The target was a bacterial 1-acyl-sn-glycerol-3-phosphate acyltransferase, an enzyme of phospholipid synthesis. The site was a patch of proline-rich loops and neighbouring helices, and the binder was a nanobody, numbered here sequentially along its chain.

Target sequence: MADRAYRLANWAFRRVLTWFADWQVEGQEHVPPFGPLIVIANHLSNLDPPLLAVSIPRRLHFVAKRTLFRWGLGVFLRAYGAYPVDRDGADTPAMLWALRLLRQDGTLVVFPEGHRNPQRGMRRGQPGLALLALKAQAPILPVGITGTEHLGPLWRVAFPTGRLRVRIGQPFTLPHWEGKLAREQLQALTDMAMERVAQLLPPGYRGVYGGATAGKKGATGL

Starting nanobody: QVQLQQSGGGLVQAGGSLRLSCAASGRTSSILAMGWFRQAPGKEREFVGGINFRFNNYTYADSVRGRFTISRDDAKATVYLQMNSLKPEDTAVYYCATQGVDGTSGSNYVPTIWGQGTQVTVSS

The two are predicted to dock like this:
């Protein structure tokens, strides 16, 4: 039931991408074929989740704003694999849901920036990524997305245009850590993970994770 | 640096049983999971089942649930696939795979390493 909606929606979206856009994917061979997986990416538009879903050969799951879960859209989002979250702070039900998904060898997409940024340029990732990855003991798959920043309105899912690129990097784990991690350490681990995403992007998309700013005094964006 | 050696395949009549083995060597302490796949002629490779060593989770495809069982021998770094009640549609080349941390760099990459494959043929 849920997988039928996911497969049908992705089949339809692949057709629209082929007809209206220049969609290219690199690195699909890096995707782990089994086991728990956290996919992380930069976030440019509402089309990023379905674009990842058709680009990555795994059954993906997502989180989405609770306010989108209304009537028929809410039914579709749940069938597609989205879980409702509140944007603010500690969403304990969402964390528990994510941990259960990952412990059952599911795949969860996380956009650590927390919000889409159509201006391009990555923003600092939220430290909850590192906490999730360490608690789930799951590998992280970094993915870079370009070209979707001009596809802001949700109706553009029916008419995606432009040069859309998805680059999939090698999966990795965070360094093992004994004991309690402070927020600063979780942030540092999250930044290490997001640097892997930045490496998949052209310089204009890298924002606070651009190599030039990391090496310069006063440019670190801390 | 992890190598996989498979054994145990062959020809068996429908309803019979086989046990496949997948032995890992090299840096086996870095292995996070091992899994079984199969590929029939003209078809895409499909997941059969796997084990996550961190949580001792066992996962099976619906097509084999109740008939196939995964077990392990940690001392030998070996995972077994016990296949019972075999059907002709189980005929395929069976592959094992590992996911382990490549500790040779600070990157902590988790490549997937594949075994050589083992033919299983189920006659009717």
């Amino acid at each position: 039931m849920a997988d039928r909606a996911y497969r049908l929606a992705n089949w339809a979206f692949r057709r629209v991408l082929t007809w209206f856009a220049d969609w290219q994917v690199e690195g699909q061979e890096h995707v782990p074929p089994f086991g728990p997986l956290i996919v992380i990416a930069n976030h440019l538009s509402n089309l990023d989740p379905p674009l990842l879903a058709v680009s990555i050969p795994r059954r993906l799951h997502f989180v989405a704003k609770r306010t989108l879960f209304r009537w028929g859209l809410g039914v579709f989002l749940r069938a597609y694999g989205a879980y409702p979250v509140d944007r603010d702070g500690a969403d304990t039900p969402a964390m528990l849901w994510a941990l259960r998904l990952l412990r059952q060898d599911g795949t969860l997409v996380v956009f650590p920036e927390g919000h889409r940024n159509p201006q391009r340029g990555m923003r600092r990732g939220q430290p909850g990524l590192a906490l999730l990855a360490l608690k789930a003991q799951a590998p992280i798959l970094p993915v870079g997305i370009t070209g979707t920043e001009h596809l802001g309105p949700l109706w553009r899912v029916a008419f995606p245009t432009g040069r859309l690129r998805v680059r999939i990097g090698q999966p990795f784990t965070l360094p093992h850590w004994e004991g309690k991690l402070a927020r600063e350490q979780l942030q540092a681990l999250t930044d290490m993970a997001m640097e892997r995403v930045a490496q998949l992007l052209p310089p204009g998309y890298r924002g606070v994770y651009g190599g030039a700013t990391a090496g310069k005094k006063g440019a670190t964006g801390l | 640096q992890v190598q996989l050696q498979q054994s145990g395949g062959g020809l068996v009549q429908a309803g019979g049983s086989l046990r496949l083995s997948c032995a890992a060597s090299g840096r086996t302490s870095s292995i996070l999971a091992m899994g079984w796949f199969r590929q029939a002629p003209g078809k895409e490779r499909e997941f059969v089942g796997g084990i996550n060593f961190r949580f001792n989770n066992y996962t099976y495809a619906d097509s084999v649930r109740g008939r196939f069982t995964i077990s392990r021998d940690d001392a030998k770094a070996t995972v077994y696939l016990q296949m019972n009640s075999l059907k002709p549609e189980d005929t395929a080349v069976y592959y094992c795979a590992t996911q382990g941390v490549d500790g040779t760099s600070g990157s902590n990459y988790v490549p997937t390493i594949w075994g050589q494959g083992t033919q299983v043929t189920v006659s009717s």

All structures and binding effects came from computation, with nothing measured.

In the starting design, the nanobody's framework, CDR1 and CDR3 gathered around the target's Pro33 and Phe34. CDR2 met target residues Arg103, Asp105, Ala136 and Gln137, while CDR3 also ran alongside the target's Gln170 to Thr173 and reached its Arg196.

The first variant combined Y109A and T112I in CDR3, where Tyr109 had packed against the target's Gln170 and Thr112 against its Pro33. Predicted binding was far weaker than for the starting design. Ala109 only grazed the target's Pro171 and Phe172, while Ile112 spread onto its Pro32. Losing the ring's packing or the threonine hydroxyl could each have been responsible.

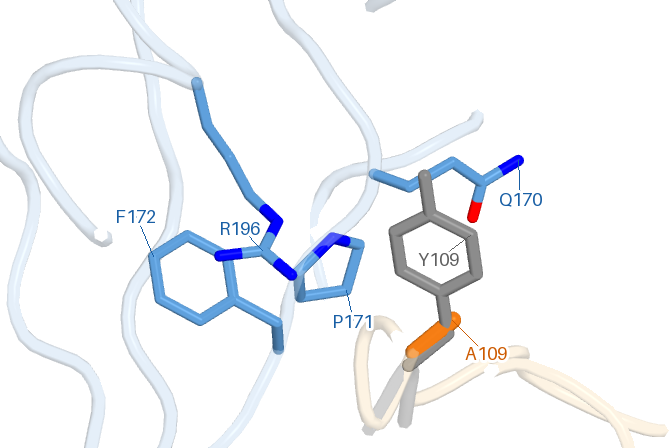
Y109A near the target's Gln170, Pro171, Phe172 and Arg196, with the old side chain gray, the new one orange and target residues blue. Only one of the repeated predictions is pictured each time, with dashes for its possible hydrogen bonds; only those that persist from model to model count as bonds in the text.

Next came Q99I with Y109E. Gln99 had rested on the target's Phe34 and hydrogen-bonded to its backbone, and Tyr109 had lain against its Gln170. Basically, the pair left predicted binding where it was, so the starting design remained the current lead. Ile99 kept the packing without the hydrogen bond, and Glu109 still met Gln170. The binder's Val110 gained contact with the target's Pro139 and Pro171, perhaps compensating. Neither original side chain looked indispensable.

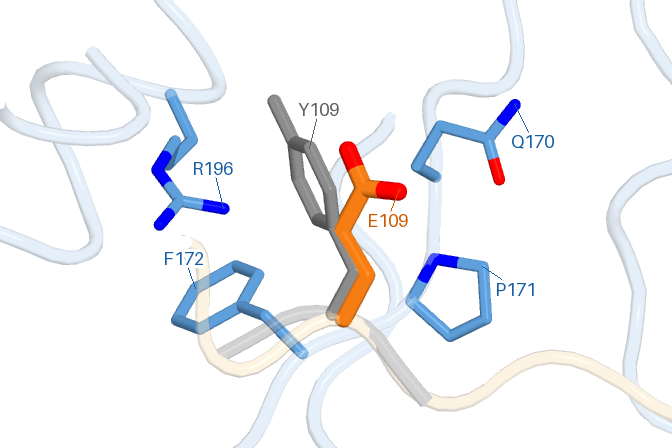
Y109E beside the target's Gln170, Pro171, Phe172 and Arg196.

A33D and N108R replaced a CDR1 alanine touching the target's Phe34 and a CDR3 asparagine paired, backbone to backbone, with its Thr173. Upon these substitutions, the modelled complex formed much less readily. The nanobody shifted, Arg108 lay against the target's Gln170, and the backbone pairing disappeared. Asp33 still touched Phe34, though a charge beside an aromatic face may have been costly.

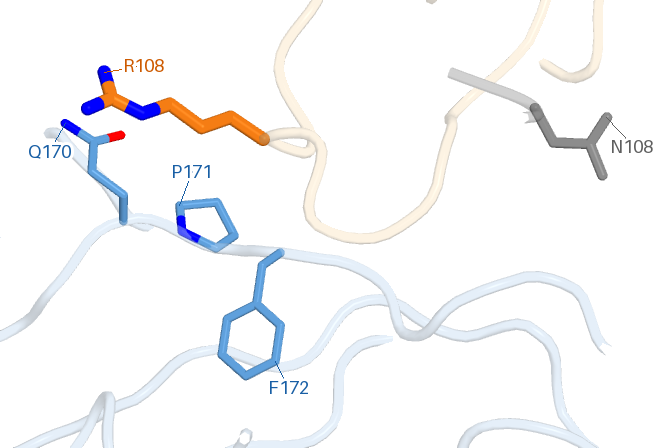
N108R near the target's Gln170, Pro171 and Phe172, with the old binder laid onto the new pose.

R54T and V101L altered a CDR2 arginine resting on the target's Gln137 and a CDR3 valine that just brushed its Thr173. The predicted result was a loss relative to the current lead. Thr54 still reached Gln137, although the binder's Phe55 no longer did, and Leu101 remained peripheral. These small differences did not clearly explain the decline.

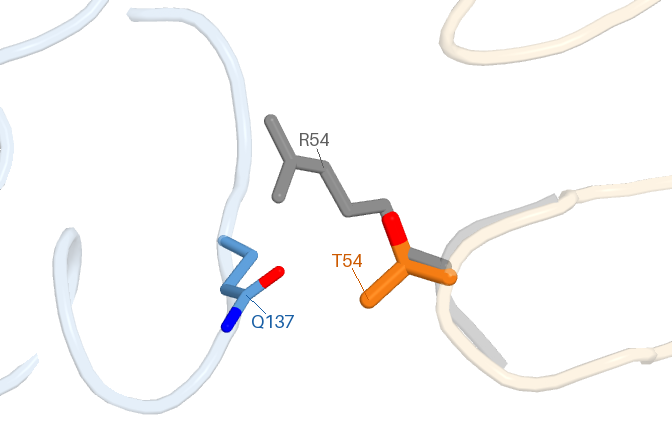
R54T beside the target's Gln137.

M34L and V101K changed two marginal binder residues, Met34 near the target's Phe34 and Val101 near its Thr173. With both introduced, the computed verdict was impaired binding. Neither replacement gained a real contact, but the backbone of the binder's Ser107 lost its hydrogen bond to the target's Arg196, suggesting an indirect effect on CDR3.

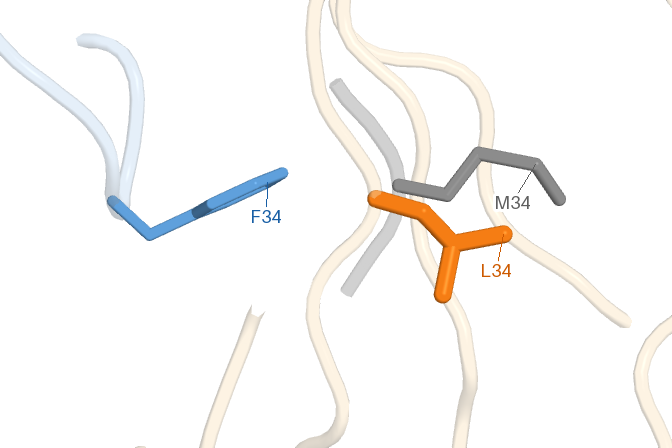
The binder's M34L near the target's Phe34.

A33T and Y109N revisited the alanine against the target's Phe34 and the tyrosine against its Gln170. For this variant, predicted affinity improved, and it became the current lead, carrying both substitutions forward. Thr33 kept the Phe34 contact, Asn109 hydrogen-bonded to the target's Arg196, and the binder's Val110 gained packing on the target's Pro139. An amide oxygen is a natural partner for arginine, so the new bond plausibly helped, though its share could not be separated from that of Thr33.

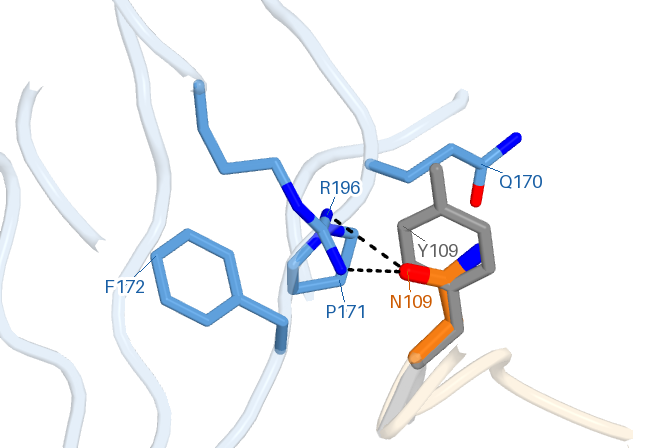
Y109N among the target's Gln170, Pro171, Phe172 and Arg196.

On that background, S107H was paired with V110R. Ser107 had bound the target's Arg196 through its backbone, while Val110 had paired with the backbone of the target's Pro171 and packed against its Pro139, Phe172 and Thr173. Predicted binding was weaker than for the current lead. Both backbone interactions survived, but Arg110 gave up Pro139, and the binder's Gln99 lost its hydrogen bond. A long, charged side chain probably suited this nonpolar spot less well than valine.

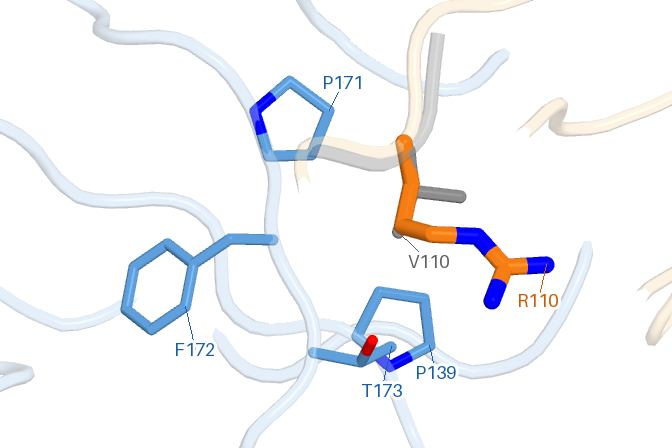
V110R against the target's Pro139, Pro171, Phe172 and Thr173.

F55I and Q99N replaced the CDR2 ring lying on the target's Arg103 and Ala136 and shortened the glutamine holding its Phe34. Together they pushed predicted binding sharply downward. No reliable pose emerged, so there were no new contacts to interpret, and either substitution might have loosened the nanobody's hold.

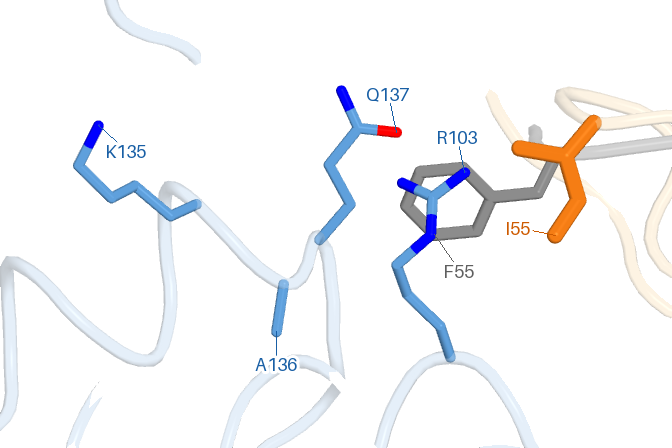
F55I near the target's Arg103, Lys135, Ala136 and Gln137, with the variant laid onto the earlier design's pose.

F55I was then combined with S107R, changing the same ring and the serine whose backbone met the target's Arg196. The modelled complex formed far less readily, and its arrangement was again uncertain. Placing one arginine near another might have added repulsion, but the shared substitution drew suspicion to position 55.

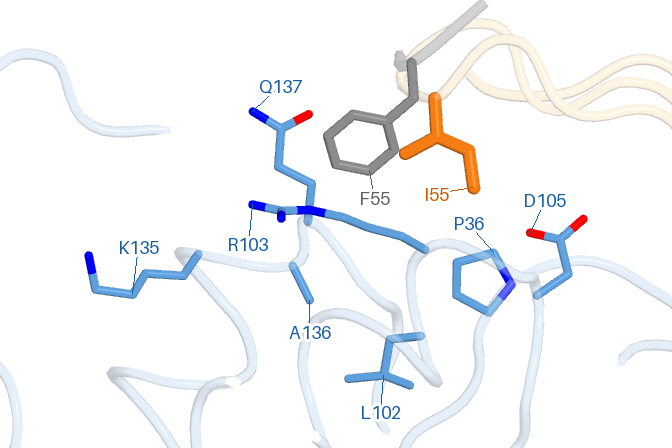
F55I amid the target's Pro36, Leu102, Arg103, Asp105, Lys135, Ala136 and Gln137.

Another variant joined F55I to N57T, where Asn57 had hydrogen-bonded to the backbone of the target's Arg103. The result was a large predicted loss against the current lead, with no dependable placement. F55I was never tested alone, but the same outcome with three different partners implicated it. A flat ring can lie along an arginine side chain in a way that branched isoleucine probably could not reproduce.

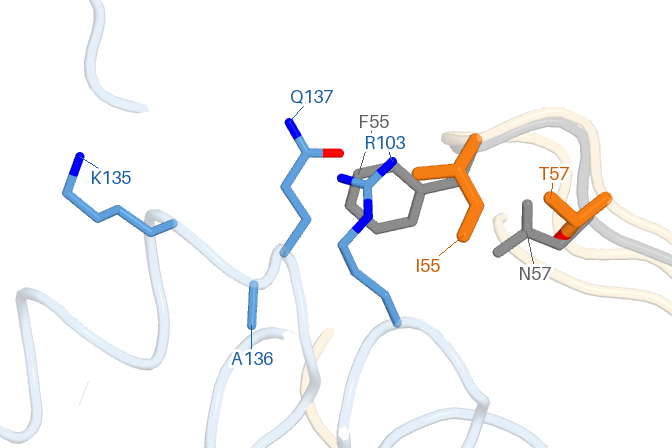
F55I and N57T near the target's Arg103, Lys135, Ala136 and Gln137, with the variant laid onto the earlier design's pose.

N108L and N109Y replaced the asparagine paired with the target's Thr173 backbone and the one bonded to its Arg196. The computed verdict was severe impairment. Leu108 preserved the pairing and added packing on the target's Thr173 and Pro175, but the restored tyrosine only skimmed its Pro171 and Phe172. The hydrogen bonds from binder positions 59, 99 and 109 all vanished, which probably outweighed the added nonpolar contact.

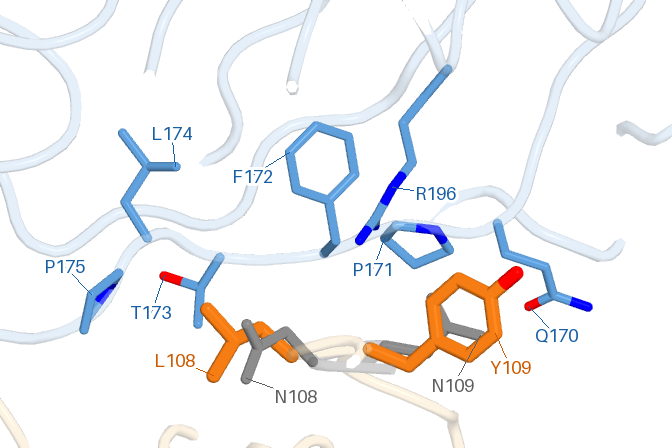
N108L and N109Y along the target's Gln170 to Pro175 and Arg196.

T33Y and N108Q enlarged the residues facing the target's Phe34 and Thr173, respectively. Predicted affinity declined steeply. Tyr33 reached the target's Pro36 and Pro139 and bonded to its Gln137 backbone, while Gln108 added a bond to Thr173. However, the binder's Ser107 lost the target's Arg196, and Val110 lost Pro139. The larger side chains may have won their contacts by displacing CDR3.

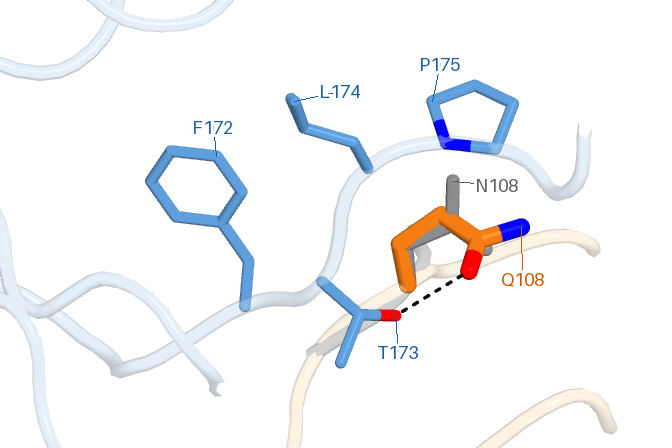
N108Q beside the target's Phe172, Thr173, Leu174 and Pro175.

T59P and Q99Y changed the CDR2 threonine hydrogen-bonded to the target's Asp105 and the glutamine on its Phe34. Predicted binding fell well below that of the current lead. Proline, lacking a hydrogen-bond donor, scarcely met Asp105. Tyr99 kept the bond to the Phe34 backbone but packed on the target's Pro32 and Pro139, the latter no longer touched by the binder's Val110. Both the missing bond and crowding were plausible causes.

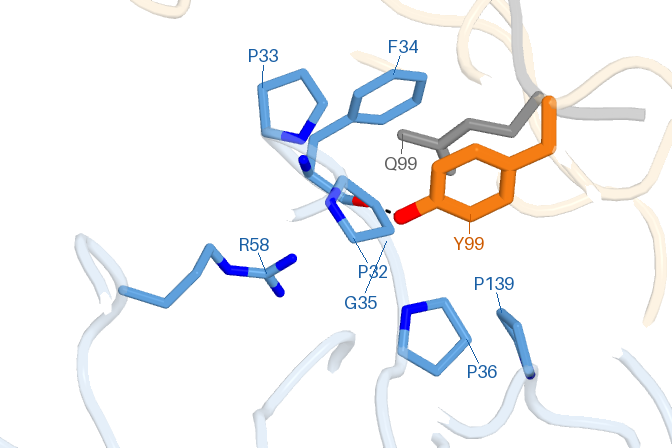
Q99Y near the target's Pro32 to Pro36, Arg58 and Pro139.

V101W and T112V altered the valine at the edge of the target's Thr173 and the threonine on its Pro33. Basically, they moved predicted binding downward. Trp101 found no lasting contact, and Val112 extended onto the target's Pro32. Meanwhile the binder's Gln99 and Ser107 lost their hydrogen bonds and Val110 left the target's Pro139, suggesting that CDR3 sat less well.

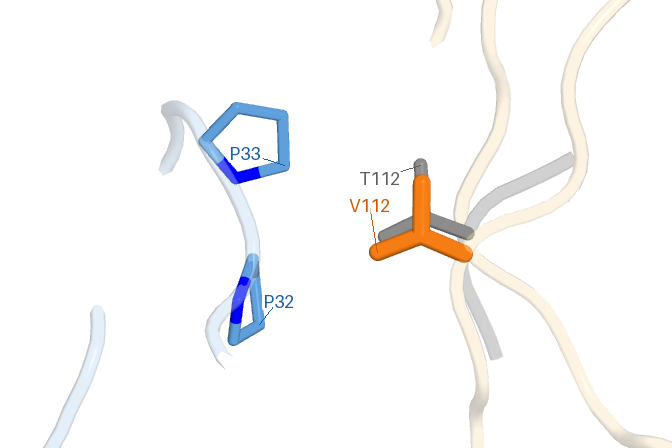
T112V against the target's Pro32 and Pro33.

T33N and G100W replaced the threonine on the target's Phe34 and a CDR3 glycine with no persistent target contact. Upon these substitutions, the modelled complex formed more readily, and the variant became the current lead. Asn33 still packed on Phe34, while Trp100 made no stable contact with the target. The contacts did not explain the gain. Replacing glycine might have stiffened CDR3, but neither substitution was tested separately.

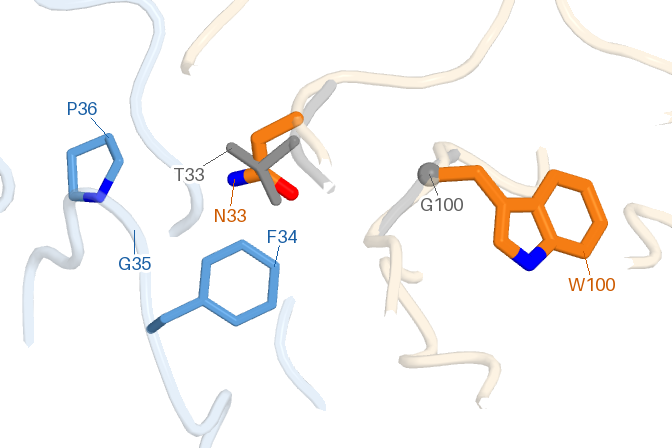
T33N and G100W near the target's Phe34, Gly35 and Pro36.

That variant was the best overall, with a confidently modelled interface and stronger predicted binding than the start. It carried A33N, G100W and Y109N, and its Asn109 bonded to both Gln170 and Arg196 of the target.

Final nanobody: QVQLQQSGGGLVQAGGSLRLSCAASGRTSSILNMGWFRQAPGKEREFVGGINFRFNNYTYADSVRGRFTISRDDAKATVYLQMNSLKPEDTAVYYCATQWVDGTSGSNNVPTIWGQGTQVTVSS

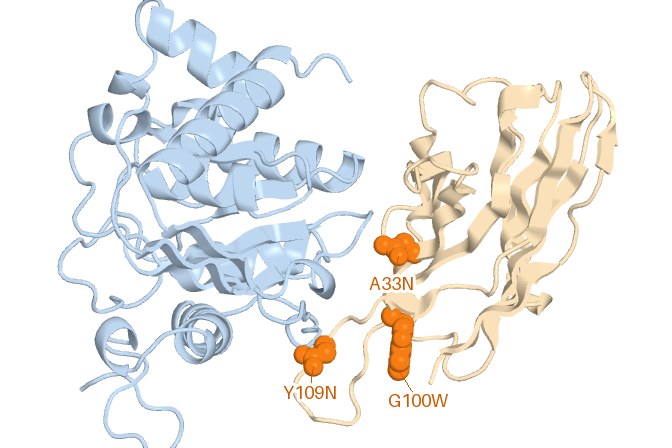
The whole final complex, with the target pale blue, the binder pale orange and side chains differing from the start as orange spheres.

The predictions favored enclosing the target's Pro33 and Phe34 with the nanobody's Phe37, Phe47, Ala97, Gln99, Thr112 and Trp114, plus a modest, uncharged residue at binder position 33. In CDR2, they favored aromatic Phe55 on the target's Arg103 and Ala136, with polar Asn57 and Thr59 bonding to the Arg103 backbone and Asp105. In CDR3, they favored backbone bonds from Ser107, Asn108 and Val110 to the target's Arg196, Thr173 and Pro171, together with a short amide at 109 and a compact nonpolar side chain at 110. Tryptophan at 100 belonged to the best combination, for unclear reasons.

With the caveat that every substitution came in a pair, the predictions argued most consistently against isoleucine at binder position 55. They also disfavored replacing Asn108, enlarging Val101, making 112 purely hydrophobic, and putting charge or bulk at 33. Extra contacts generally did not pay when they came at the expense of the existing hydrogen bonds.